Interviewer: The target is a glutathione S-transferase domain protein from Maricaulaceae: MFMTDLIYRIADPAALAAASLSGAYEGEAHDKADGFIHASTLDQLADTLQIHYADAGRLGVAEIDASALGDTLKWEKSRGGEMFPHIYGPVPFSAITGVHLIKRDEEGAWRLPPELSR

The starting binder is a nanobody: QGQLVESGGGLVQPGGSLRLSCADAGDPDNVYMVAWYRQAPGKERELVARIILDGRIDYADFVKGRFTISRDNAKSTLYLQMNSLKPEDTAMYYCARSTLSNPRRLYWGQGTRVTVSA

The predicted pose of the binder on its target:
């Protein structure tokens, strides 16, 4: 049995589309200011959406194979003292194993597919 | 099934127009990319145009504004409007799609033939 370690990147769908054309996802303005791409575990997604994406209406969530990132992936303390995955470099499109498009429901809550609701 | 079915090919004179259609029998909510490719006799299959995440459009350089890709989201039907056709456009035209759960893997239709001849 061989299990893939997944981490998750909440992103502008347009940026994910551009990554498939260029071959790599290079993050967005705030990642470049910080010097690494912010990512999340599955358990961290809901809080990240609530804290950092309160005003967005539609987003992408990229599933990233952490084992494909090598030494660019570091686990570092951030929000609340919790360890978060930080990616010091572009994410090759080959490491993006899936994408989810998410949007808010009529109550304003993010509508997550079952794969993301843990 | 998930089978893509192309139509609209045929014989046309240089300078003429054709509109290709691709009925996408798959789940319309599970589309990462939809595309037209073509294969001329003796040549490798090549990209003509694609739509990524229902928004980003990318055209091959040889299109030069002569073709327009579009999608009717309600019908999950992909179109290619081909204007100012040239003999060099003679080829088998294929619809292709990838899914959100596997954005790098392409699924192909059987193709529709376009012949541009005086």
């Amino acid at each position: 049995m061989f299990m893939t370690d997944l981490i998750y990147r909440i992103a502008d769908p347009a940026a994910l589309a551009a990554a498939s054309l260029s071959g790599a996802y290079e993050g967005e303005a705030h990642d470049k200011a910080d010097g690494f791409i912010h990512a999340s575990t599955l358990d961290q997604l809901a809080d990240t959406l609530q804290i950092h994406y309160a005003d967005a209406g539609r987003l992408g969530v990229a599933e990233i194979d952490a084992s494909a990132l090598g030494d660019t992936l570091k686990w570092e303390k951030s929000r609340g003292g919790e360890m978060f995955p930080h990616i010091y470099g572009p994410v090759p499109f080959s490491a993006i194993t899936g994408v989810h498009l998410i949007k808010r429901d009529e109550e304003g809550a993010w509508r997550l597919p079952p794969e993301l609701s843990r | 099934q998930g089978q893509l079915v192309e139509s609209g090919g045929g014989l046309v004179q240089p300078g003429g127009s054709l509109r290709l259609s691709c009925a996408d029998a798959g789940d319309p909510d599970n589309v990462y990319m939809v595309a037209w490719y073509r294969q001329a006799p003796g040549k490798e299959r090549e990209l003509v145009a694609r739509i990524i995440l229902d928004g980003r459009i990318d055209y091959a350089d040889f299109v030069k504004g002569r073709f327009t890709i579009s999608r009717d989201n309600a019908k999950s039907t992909l179109y290619l409007q081909m204007n100012s056709l040239k003999p060099e456009d003679t080829a088998m035209y294929y619809c292709a799609r990838s899914t959100l759960s596997n954005p790098r893997r392409l699924y192909w239709g059987q193709g529709t033939r376009v012949t541009v001849s005086a």

Where is the site?

Designer: It spans the target's helical residues P13, A14, L16, A17, A18, S20, L21, F93 and S94, strand residues R58, T97, G98, V99 and L101, and loop residue I96. Numbering runs sequentially along each chain, not by an antibody scheme. All structures and changes in binding here are predictions, not measurements.

Interviewer: What does L to A at position 100, in the binder's CDR3, do?

Designer: The starting design, our first incumbent, has no reliable pose, so L100's contacts are unknown. Predicted affinity decreases. The variant cannot be placed reliably either, leaving the cause open.

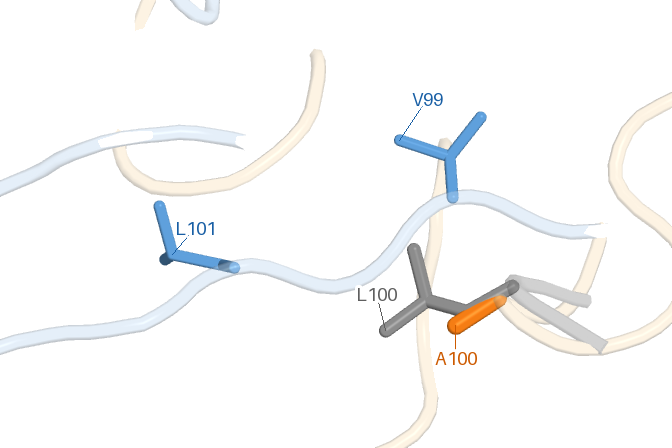
L to A at position 100 near target V99 and L101, with the old side chain gray, the new one orange and target residues blue. Each close-up shows one of several predicted models, with close polar atoms joined by dashes; some don't hold up in repeat predictions, and the text doesn't count them.

Interviewer: And L to D at position 100?

Designer: Predicted affinity is again lower, with the pose still uncertain. Neither a smaller side chain nor a charged one matches leucine, so L100 stays.

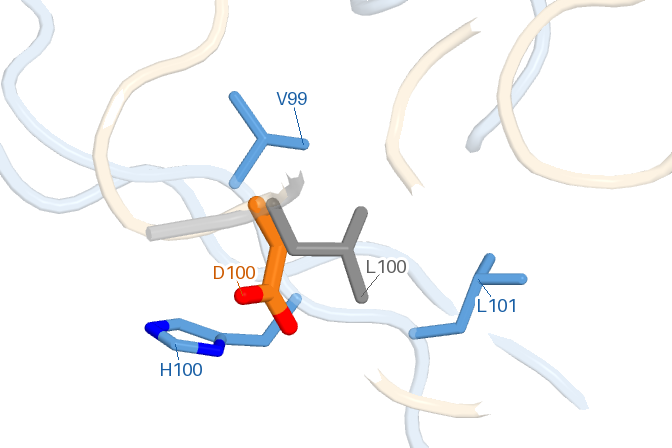
L to D at position 100, near target V99, H100 and L101.

Interviewer: What about R to H at position 50 with L to M at position 53, both in CDR2?

Designer: Neither old residue has contacts I can trust. Predicted affinity decreases. The pose remains unsettled, and I cannot separate the two edits' effects.

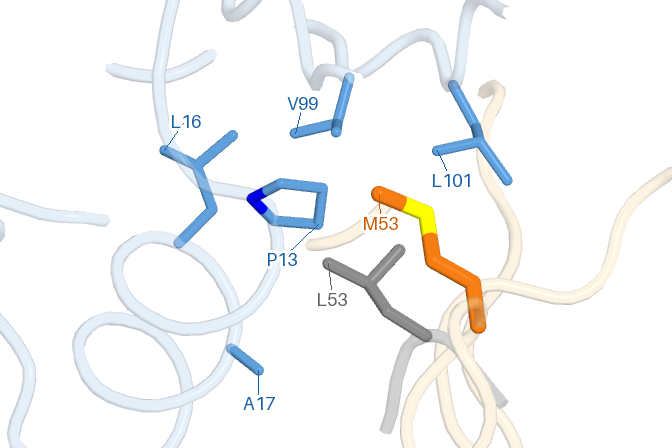
L to M at position 53, near target P13, L16, A17, V99 and L101.

Interviewer: And R to L at position 56, also in CDR2?

Designer: The arginine's partners are likewise unknown. Predicted affinity increases, and this variant becomes the incumbent. It has a credible pose, with L56 resting against target A17 and L21. This nonpolar helix face probably suits leucine better than a long, charged side chain.

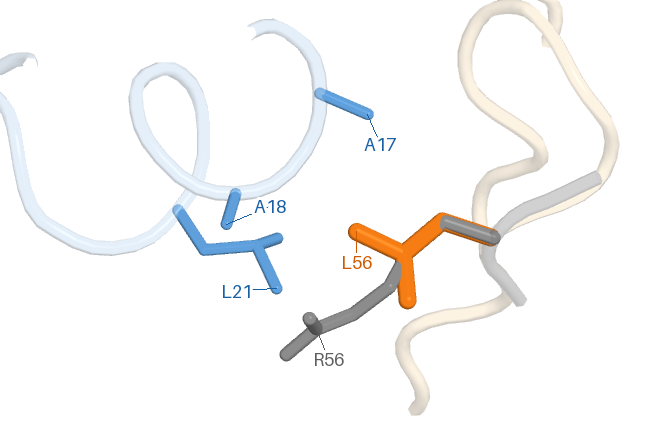
R to L at position 56, beside target A17, A18 and L21.

Interviewer: How does L to T at position 56 compare?

Designer: Replacing the leucine on target A17 and L21 makes predicted affinity far lower. The pose becomes uncertain again. Threonine is probably too short and polar to cover that patch.

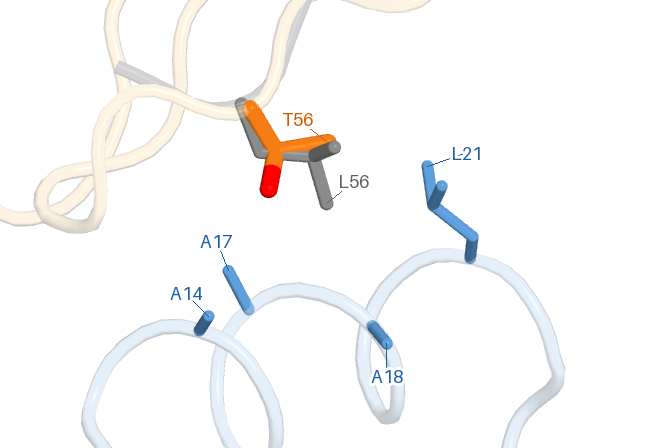
L to T at position 56, with the variant laid onto the earlier design's pose near target A14, A17, A18 and L21.

Interviewer: What about S to G at position 101, in CDR3?

Designer: The serine only grazes target T97 and G98. Predicted affinity is about the same, so the incumbent stays. Glycine grazes the same pair, suggesting the serine side chain adds little. Binder R104 gains a hydrogen bond to the backbone of target S94, without evident benefit.

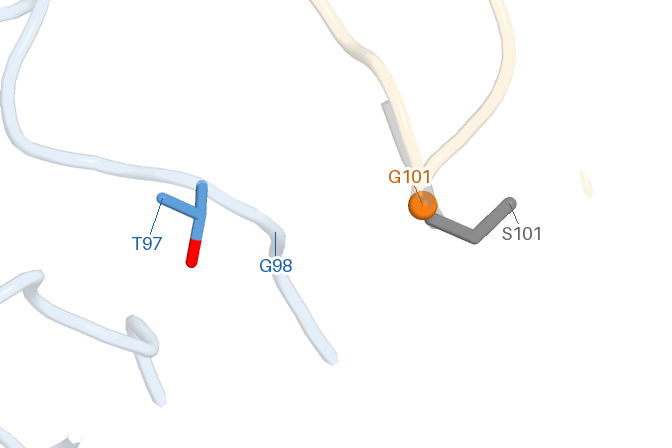
S to G at position 101, beside target T97 and G98.

Interviewer: And N to L at position 102?

Designer: The asparagine just brushes target T97. Predicted affinity is essentially unchanged, and the edit is dropped. Leucine lies against target F93, G98 and V99, and its backbone hydrogen-bonds to that of V99. The pose differs, however, so these contacts may not simply add to the old interface.

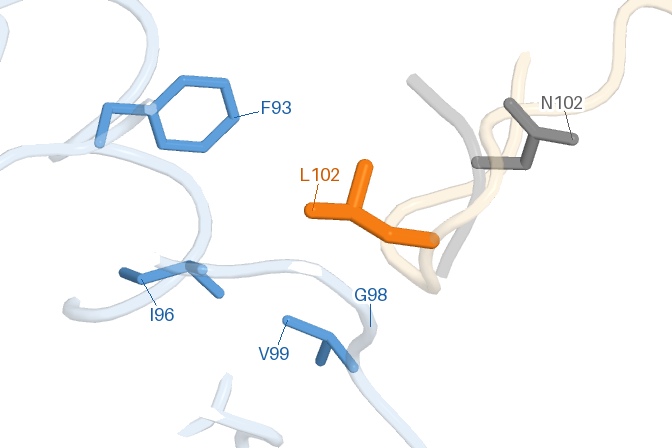
N to L at position 102, with the old binder laid onto the new pose near target F93, I96, G98 and V99.

Interviewer: What does R to G at position 105 do?

Designer: This CDR3 arginine makes no lasting contact with the target. Predicted affinity holds about level, and R105 stays. Glycine finds no steady partner either, so the position probably lies outside the interface.

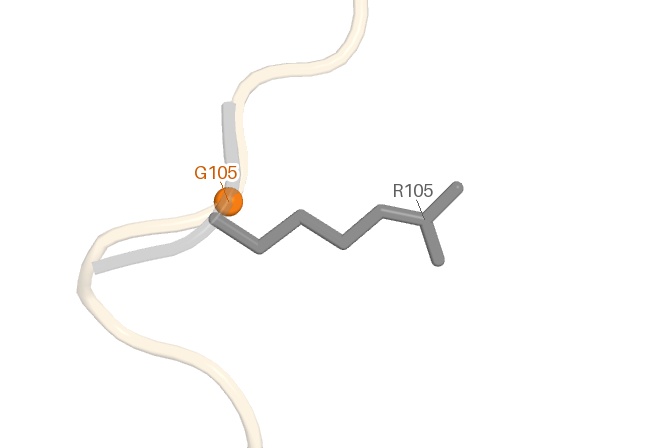
R to G at position 105, with no target residue close enough to draw.

Interviewer: How about Y to F at position 32, in CDR1, with R to S at position 104?

Designer: Y32 hydrogen-bonds to target S20 and the L16 backbone, and lies against F93 and V99. Binder R104 rests on target F93 and S94. Predicted affinity is higher, and both edits are kept. F32 contacts target S20, F93 and V99, S104 contacts F93, and binder R50 now reaches target L21. The tyrosine's hydrogen bonds seem dispensable, but neither edit can take the credit alone.

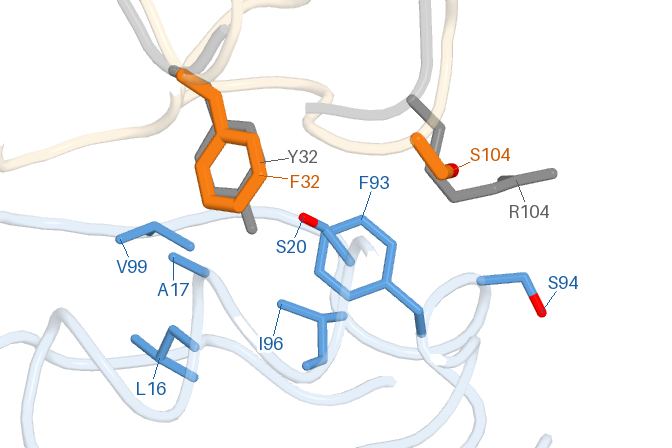
Y to F at position 32 and R to S at position 104, with target residues including L16, S20, F93, S94 and V99.

Interviewer: And G to V at position 55, in CDR2?

Designer: The glycine has no consistent target partner. Predicted affinity increases, giving a new incumbent. Valine lightly touches target P13, A14 and A17, while binder D54 loses its salt bridge to target R58. Extra nonpolar cover on the helix may help, though such light contacts hardly explain the gain.

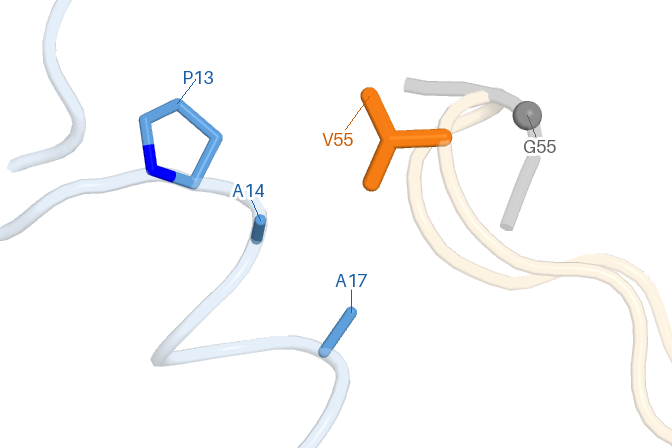
G to V at position 55, beside target P13, A14 and A17.

Interviewer: What about V to W at position 55?

Designer: With the valine that skims target P13, A14 and A17 replaced, predicted affinity is lower. Tryptophan presses on A14 alone. Its large ring may fit this edge less well than compact valine.

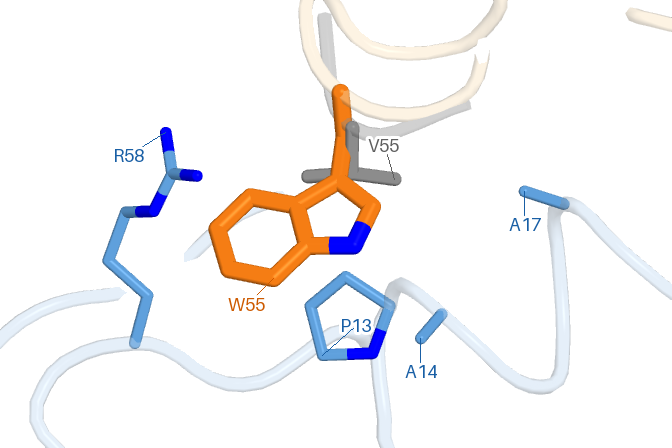
V to W at position 55, near target P13, A14, A17 and R58.

Interviewer: And L to V at position 53?

Designer: L53 nestles among target P13, L16, A17 and L101. Predicted affinity decreases. Valine retains only P13, probably because it is too short to span helix and strand.

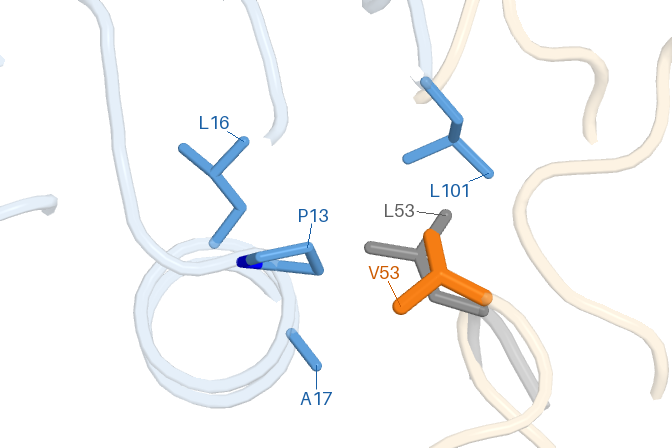
L to V at position 53, near target P13, L16, A17 and L101.

Interviewer: How does I to L at position 52 fare?

Designer: The isoleucine sits against target A17 and L21. Predicted affinity barely moves, so I52 stays. Leucine covers the same pair, suggesting that either branching pattern serves.

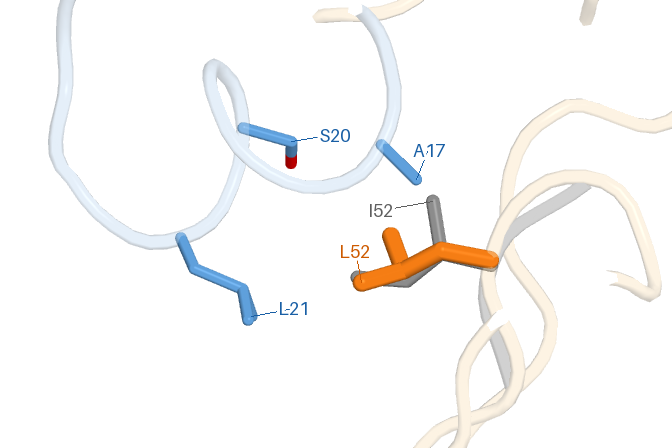
I to L at position 52, beside target A17, S20 and L21.

Interviewer: What about F to Q at position 32?

Designer: The ring lies against target S20, F93 and V99. Predicted affinity decreases sharply. Glutamine hydrogen-bonds to S20 but gives up the ring's packing. Binder R50 and D58 lose target L21, and binder L53 loses target P13. Binder V55 settles onto P13 and D54 regains its salt bridge, but these do not compensate. The aromatic ring probably anchors the surrounding interface.

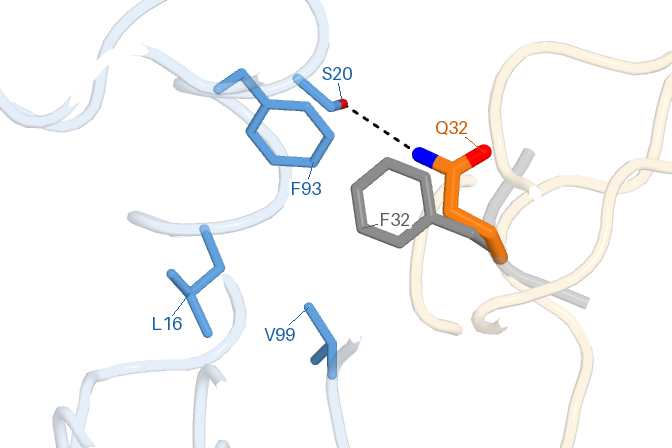
F to Q at position 32, near target L16, S20, F93 and V99.

Interviewer: And S to H at position 104?

Designer: In the incumbent, this serine makes only glancing contact with target F93 and S94. Predicted affinity is higher, and the edit is carried forward. Histidine rests on both and hydrogen-bonds to the backbones of target F93 and I96, while binder L56 adds target A18. A ring with polar nitrogens likely suits this spot because it can both pack and pair with exposed backbone.

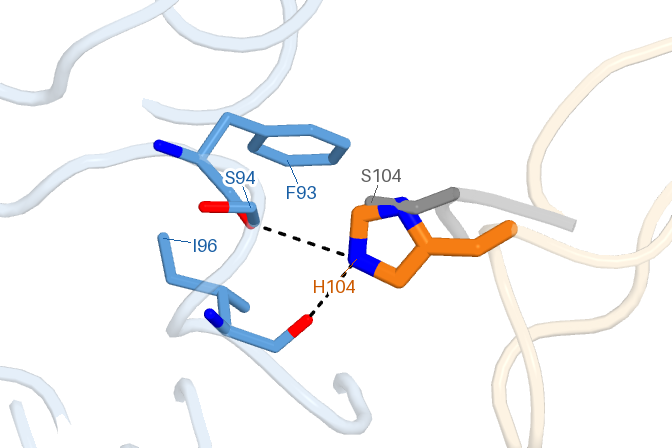
S to H at position 104, beside target F93, S94 and I96.

Interviewer: What does L to Y at position 53 do?

Designer: The leucine still contacts target P13, L16, A17 and L101. Predicted affinity is lower. Tyrosine keeps those partners, adds target G60, V99 and H100, and hydrogen-bonds to the H100 backbone. Yet binder L100 loses target L101, so the bulkier ring may gain its contacts at a neighbor's expense.

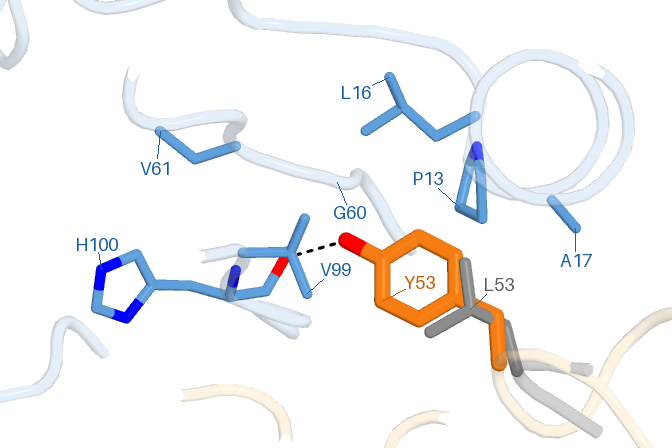
L to Y at position 53, with target residues including P13, L16, A17, G60, V99 and H100.

Interviewer: And M to F at position 33 with H to R at position 104?

Designer: M33, in CDR1, has no stable target contact, while H104 has the packing and backbone bonds around target F93. Predicted affinity decreases. F33 has no steady partner either. Arginine still rests on target F93 and S94 but lacks the hydrogen bonds, and binder L56 loses target A18. The missing bonds are a plausible cause, though an effect of F33 cannot be excluded.

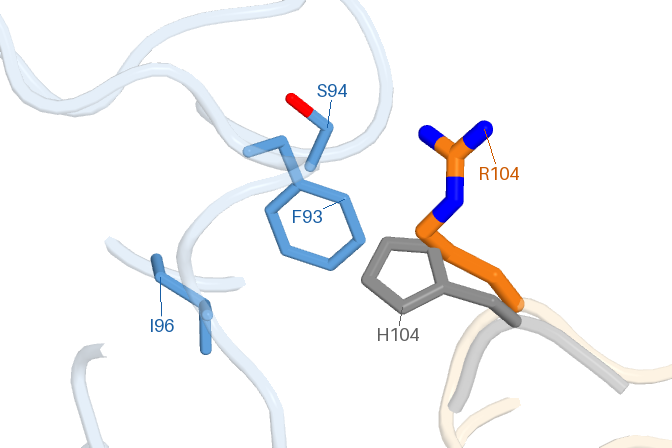
H to R at position 104, beside target F93, S94 and I96.

Interviewer: Which design comes out best overall?

Designer: The incumbent, with this sequence: QGQLVESGGGLVQPGGSLRLSCADAGDPDNVFMVAWYRQAPGKERELVARIILDVLIDYADFVKGRFTISRDNAKSTLYLQMNSLKPEDTAMYYCARSTLSNPHRLYWGQGTRVTVSA

It carries Y to F at position 32, G to V at position 55, R to L at position 56 and R to H at position 104. Its predicted affinity is far higher than the starting design's, and its interface is modelled with confidence.

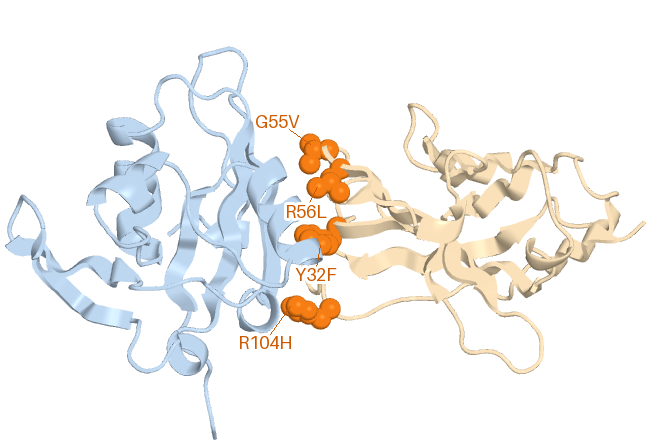
The whole final complex, with the target pale blue, the binder pale orange and the side chains that differ from the start as orange spheres.

Interviewer: So what does this target want from a binder?

Designer: The predictions favor nonpolar side chains of fitting size along the target helix from P13 to L21: leucine at binder positions 53 and 56, isoleucine or leucine at 52, and valine at 55. They also favor an aromatic ring at binder position 32, against target S20, F93 and V99.

In CDR3, they favor L100, which pairs backbones with target V99 and lies against V99 and L101, and H104, which bonds to the target backbone at F93 and I96. Binder P103 covers target T97 and G98, though no variant tests it.

They disfavor threonine or arginine at 56, glutamine at 32, alanine or aspartate at 100, tryptophan at 55, and either shrinking 53 to valine or enlarging it to tyrosine. In these models, an added hydrogen bond or salt bridge does not make up for disturbing the central nonpolar packing.